A lysine projects from a helix of this Pseudomonadota cytochrome c, just beyond two aspartates, and the CDR3 loop of a nanobody lies against it. All structures and binding effects here are computed, and none is measured.

Target sequence: MPCSPIRLALTAAAMLLASTASLLAGDEQLDRGKYLVGISGCNDCHTPGYFMGKPDATRYLGGSEVGFEIPGLGVFHGPNLTPDAETGLGNWTPAQIVTALQTGRRPDGRELAPIMPWRAFANLTPSDATAIAAYVKSLPPVKNKVPGPFGPSQTPTSFVMKLIPPAK

Starting nanobody: QVQLVESGGGLVQAEGSLRLSCLVSGDGVFNYQMGWYRQAPGKQREFVARINWSGEAKYADSVRGRFTISKDNSKKTLYLQMGSLQPEDTAVYYCRLFGPDDYWGQGTQVTVSS

Predicted structure:
């Protein structure tokens, strides 16, 4: 059977797609990551001032001052996602960020608090999860150590968001 | 409020040079990653160059070695030095700031005649 037009067409299309993707793709991952971070609500829990009605654009994703109480576990703050080495994710690889985002497992072996919706983020495609990691690594570093975590017997020194049962 | 204002476009002969400027107004946002993009008539907007907070630059293959992106922190101005210009470089050039919001300038026309 001689070369079919279908085989030649598929080879040419693959080469064209690879060529155009290479020429046009310089910033596409960064754009995709920025979009995904924006619609995923990362800003809500990871940017100072969000819960006070005025997110601090100069410290975008630089860690929250408001803690979430998880009954029986303690109080946890949205950490600094910027690439600051001391207080943020500067020493995490992109793969470690993706693992934490999609499985809740930190590089140190601890699990993220349940308020971080890693179960939902497990549904991200590999390319989308990688785009998020690339975007947060591209941010300017913010030096900010978030409060806590505070254990169940510790008194928090921060604002705390709690689930309050209805009055009986 | 963040604003980006491009300038420095114009008509230039092939092999010529231009320097584009992008003035950023707004405190505390100039350290975000910034870039230059361009759009020729009937084409999609395409990446040209970007520079991050530490001064590390990246370029599209089509402009590498001919264009240089830089920042002047004291003037809050992003630059694109364009050398060895060719007719294919004819486009509207846009400044972009990758802040929490997505900020774009109005664009400046660059026309390269043969």
């Amino acid at each position: 059977m001689p070369c079919s037009p279908i085989r030649l067409a598929l080879t040419a299309a693959a080469m064209l797609l690879a060529s155009t993707a290479s020429l046009l793709a310089g910033d596409e991952q960064l754009d995709r990551g920025k979009y995904l971070v924006g619609i995923s609500g990362c800003n809500d829990c990871h940017t100072p001032g969000y819960f006070m009605g005025k997110p601090d654009a100069t410290r975008y994703l630089g860690g929250s001052e408001v803690g979430f109480e998880i009954p029986g576990l303690g109080v946890f703050h949205g950490p600094n996602l910027t690439p600051d080495a001391e207080t943020g994710l500067g020493n995490w690889t992109p793969a470690q960020i993706v693992t934490a985002l999609q499985t809740g497992r930190r590089p140190d072996g601890r699990e993220l608090a349940p308020i971080m919706p890693w179960r939902a983020f497990a549904n991200l495609t590999p390319s989308d999860a990688t785009a998020i990691a690339a975007y947060v690594k591209s941010l300017p570093p913010v030096k900010n150590k978030v409060p806590g975590p505070f254990g169940p017997s510790q008194t928090p020194t921060s604002f705390v968001m709690k689930l309050i049962p209805p009055a009986k | 409020q963040v604003q980006l204002v491009e300038s420095g476009g114009g008509l230039v002969q092939a092999e010529g040079s231009l320097r584009l400027s992008c003035l950023v107004s707004g405190d505390g946002v100039f350290n975000y990653q910034m870039g230059w993009y361009r759009q020729a008539p009937g084409k999609q907007r395409e990446f040209v160059a970007r520079i991050n907070w530490s001064g590390e630059a990246k370029y599209a293959d089509s402009v590498r070695g001919r264009f240089t992106i830089s920042k002047d922190n004291s003037k809050k101005t992003l630059y694109l030095q364009m050398g060895s210009l060719q007719p294919e470089d004819t486009a509207v050039y846009y400044c972009r700031l990758f802040g929490p919001d997505d900020y774009w300038g109005q664009g400046t026309q660059v026309t390269v005649s043969s």

Numbering runs sequentially along each chain, with no antibody scheme. The lysine is the target's Lys34, and the aspartates are its Asp27 and Asp31. Swaps always name binder positions, and each step is compared with the parent sequence, the best design so far.

Step 1 is D27Y/G99D/D102G. The binder's Asp27, in CDR1, grazes target Thr58. In CDR3, Gly99 hydrogen-bonds through its backbone to target Lys34, and Asp102 rests against that lysine. Probably, these swaps leave the binder binding much less tightly. The variant has no reliable pose, so contacts cannot explain the loss.

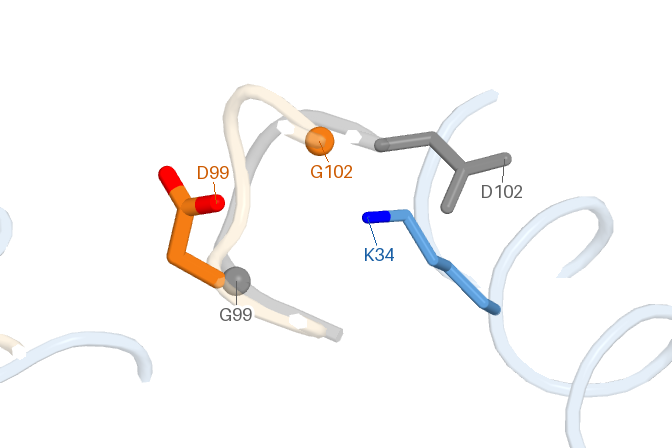
G99D and D102G near target Lys34, with old side chains gray, new ones orange and target residues blue. These views use one predicted model apiece and draw its polar contacts as dashes; the text goes by what most predictions agree on, which may be fewer bonds.

Step 2, G28M/G99S/D102N, changes the same two CDR3 residues along with Gly28, which brushes target Thr58. In this variant, the binder's predicted hold is far weaker. Again no trustworthy pose emerges. Both steps alter Gly99 and remove a negative charge near the lysine, and either change could matter.

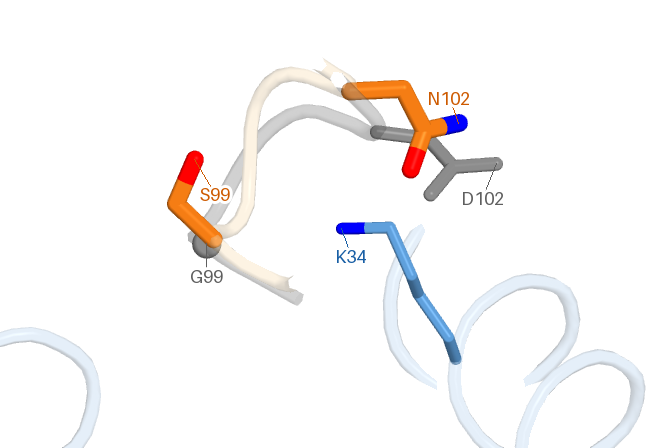
G99S and D102N beside target Lys34.

Step 3 is G28P/N31D/F98L. Besides Gly28, it replaces Asn31, which lies on target Pro140, and CDR3's Phe98, which lies on target Leu30 and Lys34. For this binder, the set is predicted to hinder binding. Position 31 keeps its contact and Val29 reaches target Thr58, but Pro28 has no steady partner, Pro100 leaves target Ala57, and Leu98 only skims target Asp31. Lost packing against the helix is a plausible cost.

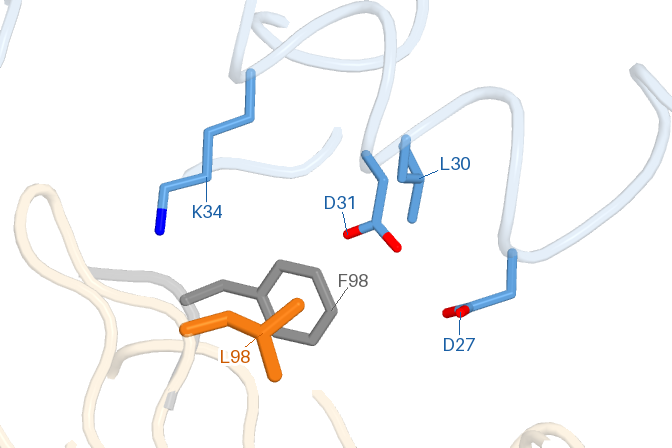
F98L among target Asp27, Leu30, Asp31 and Lys34.

Step 4, R96N/F98W/D101F, lies wholly in CDR3. Arg96 forms a salt bridge with target Asp31, Phe98 sits on the helix, and Asp101 grazes target Lys34. We'd expect binding to be weaker than the parent's. Trp98 covers target Leu30, Lys34 and Tyr135 and hydrogen-bonds to Asp31, while Asp102 pairs with the lysine. However, Asn96 makes no lasting contact and Pro100 loses its backbone hydrogen bond. The larger ring apparently cannot repay those losses.

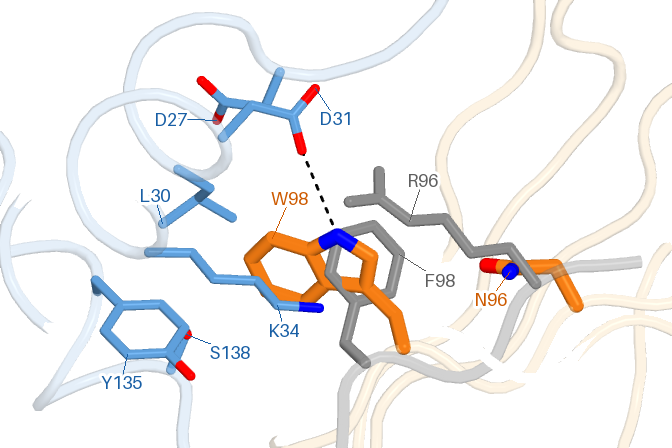
F98W and R96N with target Asp27, Leu30, Asp31, Lys34, Tyr135 and Ser138.

Step 5 is V29L/G99A. CDR1's Val29 has no steady partner, and Gly99 makes its backbone bond to target Lys34. Probably, the pair leaves the binder binding more tightly. Leu29 reaches target Ala57 and Thr58, and Ala99 keeps the bond, although Tyr32 slips off target Tyr60 and Asp102 eases away from the lysine. Leucine's extra reach may bury more surface, and alanine may stiffen CDR3. This variant becomes the parent sequence.

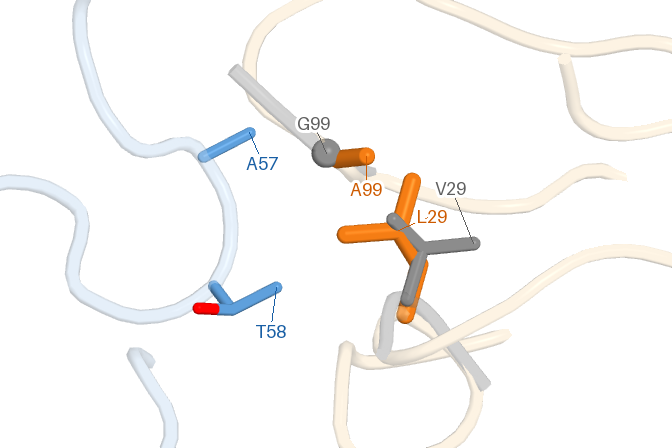
G99A and V29L, with target Ala57 and Thr58.

Step 6 is Q33P/S54D/P100E. CDR1's Gln33 skims target Leu30 and Ser138, and CDR2's Ser54 touches nothing consistently. Pro100 lies on target Tyr60 and bonds through its backbone to target Lys34. In this variant, the modelled hold is weaker. Pro33 settles on Leu30 and Ser138, Glu100 adds a hydrogen bond to target Asn43, and Trp53 gains contacts. Yet Leu29 loses both its partners, and framework Tyr37 stops packing against target Asp27. Those losses may outweigh the gains.

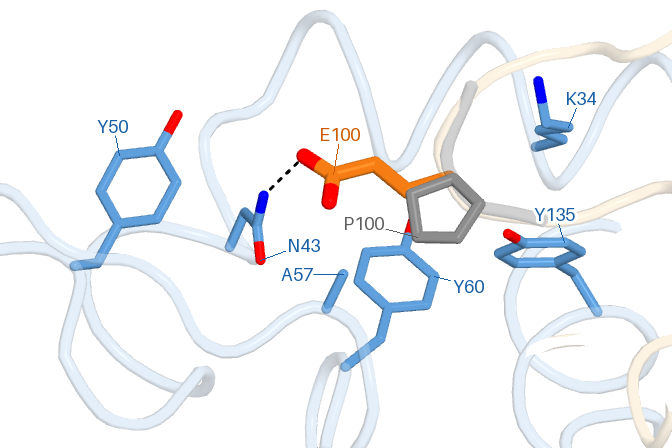
P100E with target Lys34, Asn43, Tyr50, Ala57, Tyr60 and Tyr135.

Step 7 is Y32F/F98I/P100E. CDR1's Tyr32 hydrogen-bonds to the backbone of target Ala57 and lies on Leu139 and Pro140. Phe98 now only brushes the two target aspartates, and Pro100 sits as before. For this binder, the swaps are predicted to help binding. Phe32 gives up the hydrogen bond but adds target Tyr60, and Ile98 fits against target Leu30 and Lys34. Glu100 again reaches target Asn43, and Gln33 bonds to target Ser138. Closer nonpolar packing is a likely contributor, though no swap is isolated. All three carry forward.

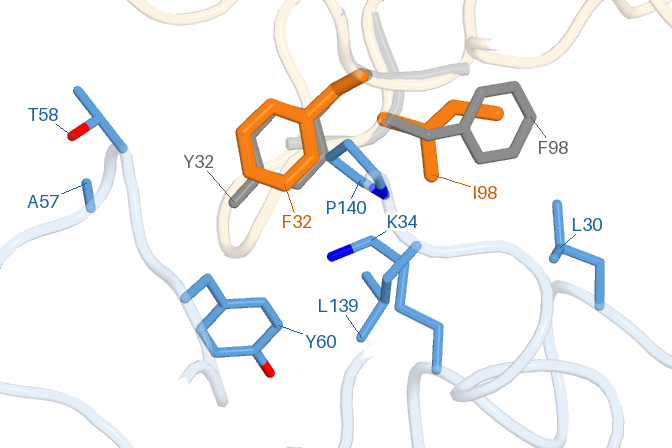
Y32F and F98I with target Leu30, Lys34, Ala57, Thr58, Tyr60, Leu139 and Pro140.

Step 8 is G28Q/N31S/R96L. Gly28 grazes target Thr58, Asn31 lies on target Pro140, and Arg96 pairs with target Asp31. We'd expect binding to be much weaker than the parent's. Gln28 and Ser31 preserve the old contacts, but Leu96 finds no partner. Ile98 leaves target Leu30, and framework Phe47 leaves target Asp27. Asp102 pairs with target Lys34, but losing the arginine's salt bridge probably matters more.

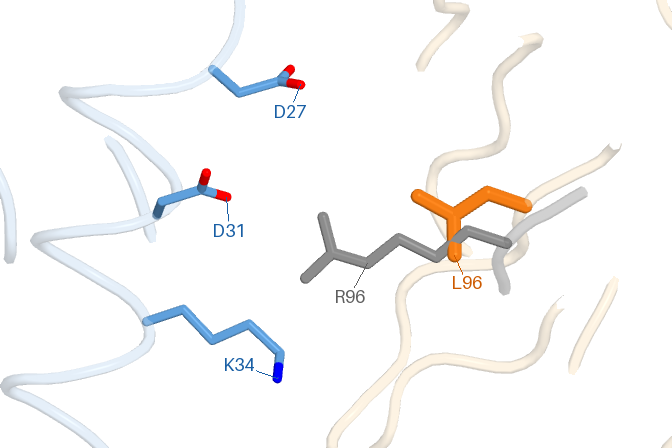
R96L near target Asp27, Asp31 and Lys34.

Step 9 is F32I/D102E. Phe32 spans target Tyr60, Leu139 and Pro140, while Asp102 just reaches target Lys34. Probably, the pair leaves the binder binding far less tightly. No dependable pose is found. Since D102E keeps the charge at a marginal contact, suspicion falls on isoleucine, which may not cover the patch as a flat ring does.

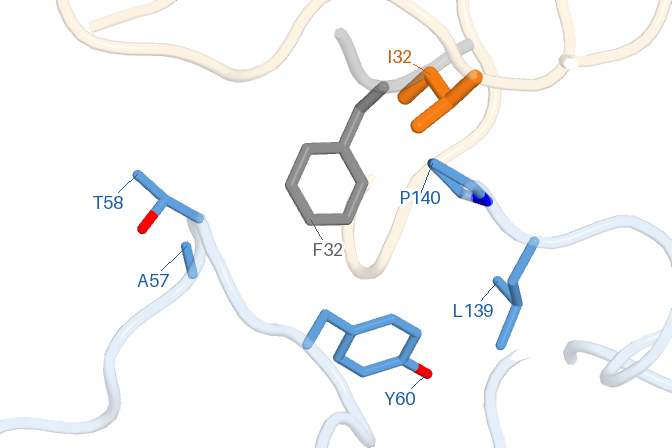
F32I with target Ala57, Thr58, Tyr60, Leu139 and Pro140.

Step 10, F32K/E100L, replaces that ring along with Glu100, which contacts target Lys34, Asn43 and Tyr60. In this variant, the computed hold is much weaker. The pose is uncertain, but lysine would put a charge on a nonpolar patch, and leucine's side chain cannot hydrogen-bond to Asn43.

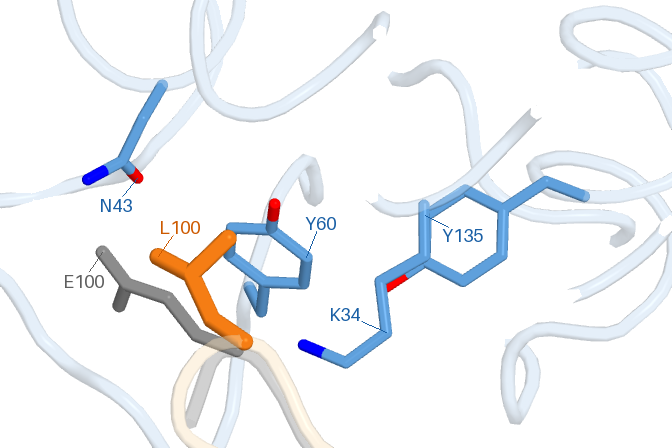
E100L, laid onto the earlier design's pose, with target Lys34, Asn43, Tyr60 and Tyr135.

Step 11, R96N/E100Y, changes the residues that bond to target Asp31 and Asn43. For this binder, the pair is predicted to hinder binding severely. With no convincing pose, the cause is open, though removing two charged contacts from CDR3 could suffice.

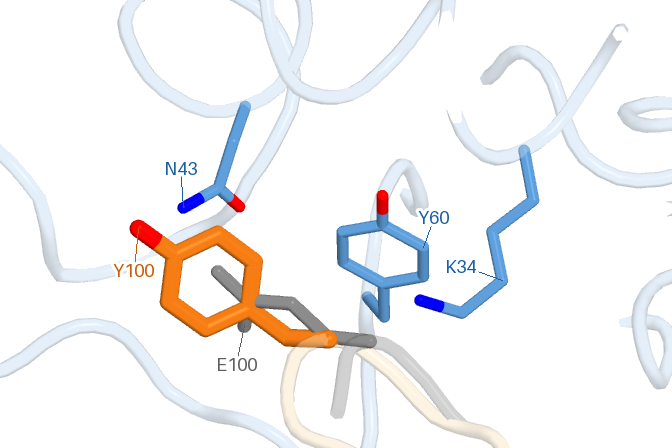
E100Y beside target Lys34, Asn43 and Tyr60.

Step 12 is F32P/Q33D. Phe32 covers its nonpolar patch, and Gln33 hydrogen-bonds to target Ser138. We'd expect binding to be far weaker than the parent's. The variant has no settled placement. Proline removes the aromatic ring and may reshape CDR1, although the aspartate could also contribute.

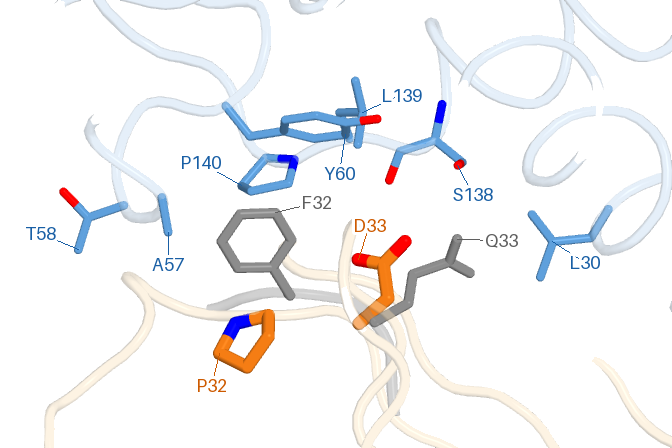
F32P and Q33D, laid onto the earlier design's pose, with target Leu30, Ala57, Thr58, Tyr60, Ser138, Leu139 and Pro140.

Step 13 is R50K/R96M/A99Y. CDR2's Arg50 pairs with target Asp27 and lies on Leu30, Arg96 pairs with target Asp31, and Ala99 bonds to target Lys34. Probably, these swaps leave the binder binding much less tightly. No credible pose separates their effects. Both salt bridges are at risk, and tyrosine may crowd the loop.

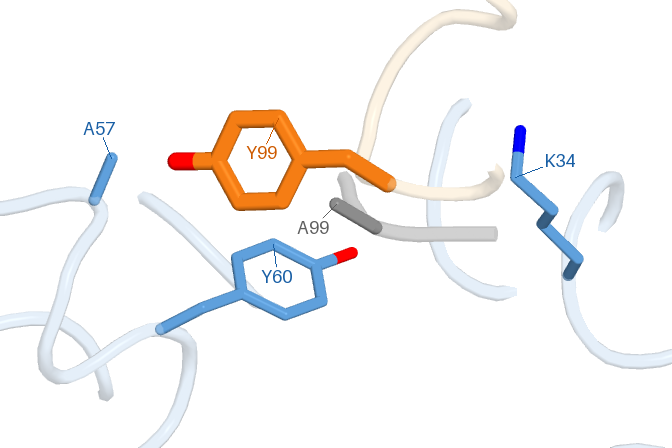
A99Y near target Lys34, Ala57 and Tyr60.

Step 14 is Q33P/M34K/S54D. Gln33 bonds to target Ser138, while the binder's Met34 and Ser54 have no steady partners. In this variant, the predicted hold is stronger. Pro33 and Asn52 both rest on Ser138, and the binder's Lys58 forms a salt bridge with target Asp27 as Tyr37 loses its hydrogen bond there. Positions 34 and 54 still make no steady contact, so any effect is presumably indirect. Q33P and S54D also appeared in step 6, which suggests that their value depends on the surrounding sequence. This variant becomes the parent sequence.

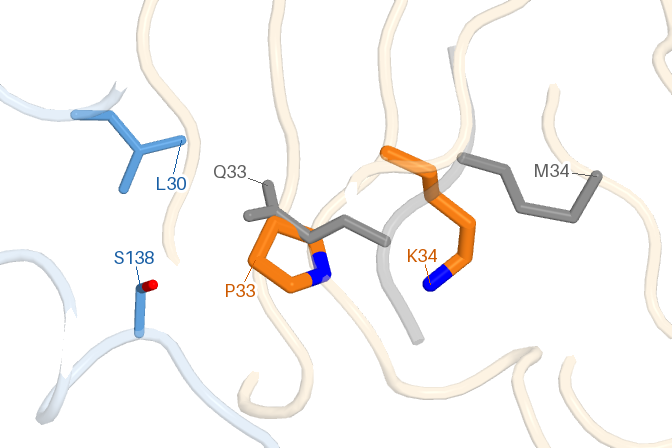
Q33P and M34K with target Leu30 and Ser138.

Step 15 is D27H/R96N/E100A. The binder's Asp27 brushes target Thr58, Arg96 pairs with target Asp31, and Glu100 bonds to target Lys34 and Asn43. For this binder, the set is predicted to hinder binding greatly. His27 still brushes Thr58, Asn96 loses the salt bridge, and Ala100 loses Asn43. Tyr37 and Arg50 take up target Asp31, and Ala99's backbone bond moves from the lysine to target Tyr135. This rearrangement seemingly cannot replace the lost bonds.

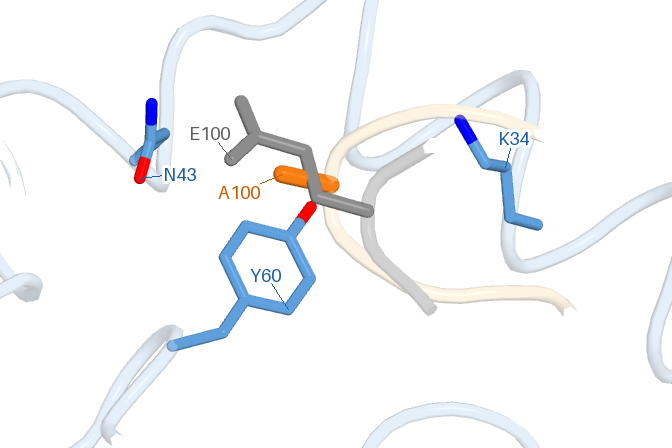
E100A with target Lys34, Asn43 and Tyr60.

The best design is the step 14 variant, which carries V29L/Y32F/Q33P/M34K/S54D/F98I/G99A/P100E. It has a confidently modelled interface and is predicted to bind far better than the start.

Final nanobody: QVQLVESGGGLVQAEGSLRLSCLVSGDGLFNFPKGWYRQAPGKQREFVARINWDGEAKYADSVRGRFTISKDNSKKTLYLQMGSLQPEDTAVYYCRLIAEDDYWGQGTQVTVSS

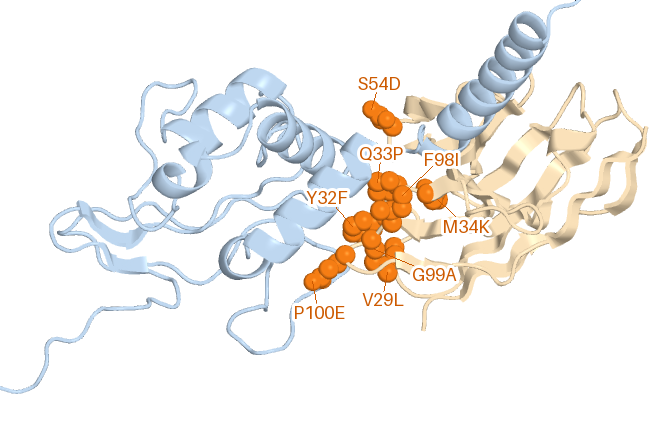
The final complex, with the target pale blue, the binder pale orange and side chains that differ from the start as orange spheres.

The predictions favor positive charges facing the target's aspartates: Arg50 and Lys58 at Asp27, and Arg96 at Asp31. Along CDR3, they favor isoleucine at 98 against target Leu30 and Lys34, a small residue such as alanine at 99, and glutamate at 100 reaching target Asn43. The backbones at 99 and 100 both bond to the target's lysine.

Elsewhere they favor mostly nonpolar packing, with Leu29 on target Thr58 and an aromatic ring at 32 across target Tyr60, Leu139 and Pro140. Pro33 rests on target Ser138, and Trp53, never varied, covers target Pro83 and Leu139 through Pro141.

They disfavor removing Arg96, losing the ring at 32, putting polar or bulky side chains at 99, and trading Glu100 for leucine, tyrosine or alanine. Because the swaps always come in groups, the evidence is firmest where a pattern repeats, as it does at 96 and 32.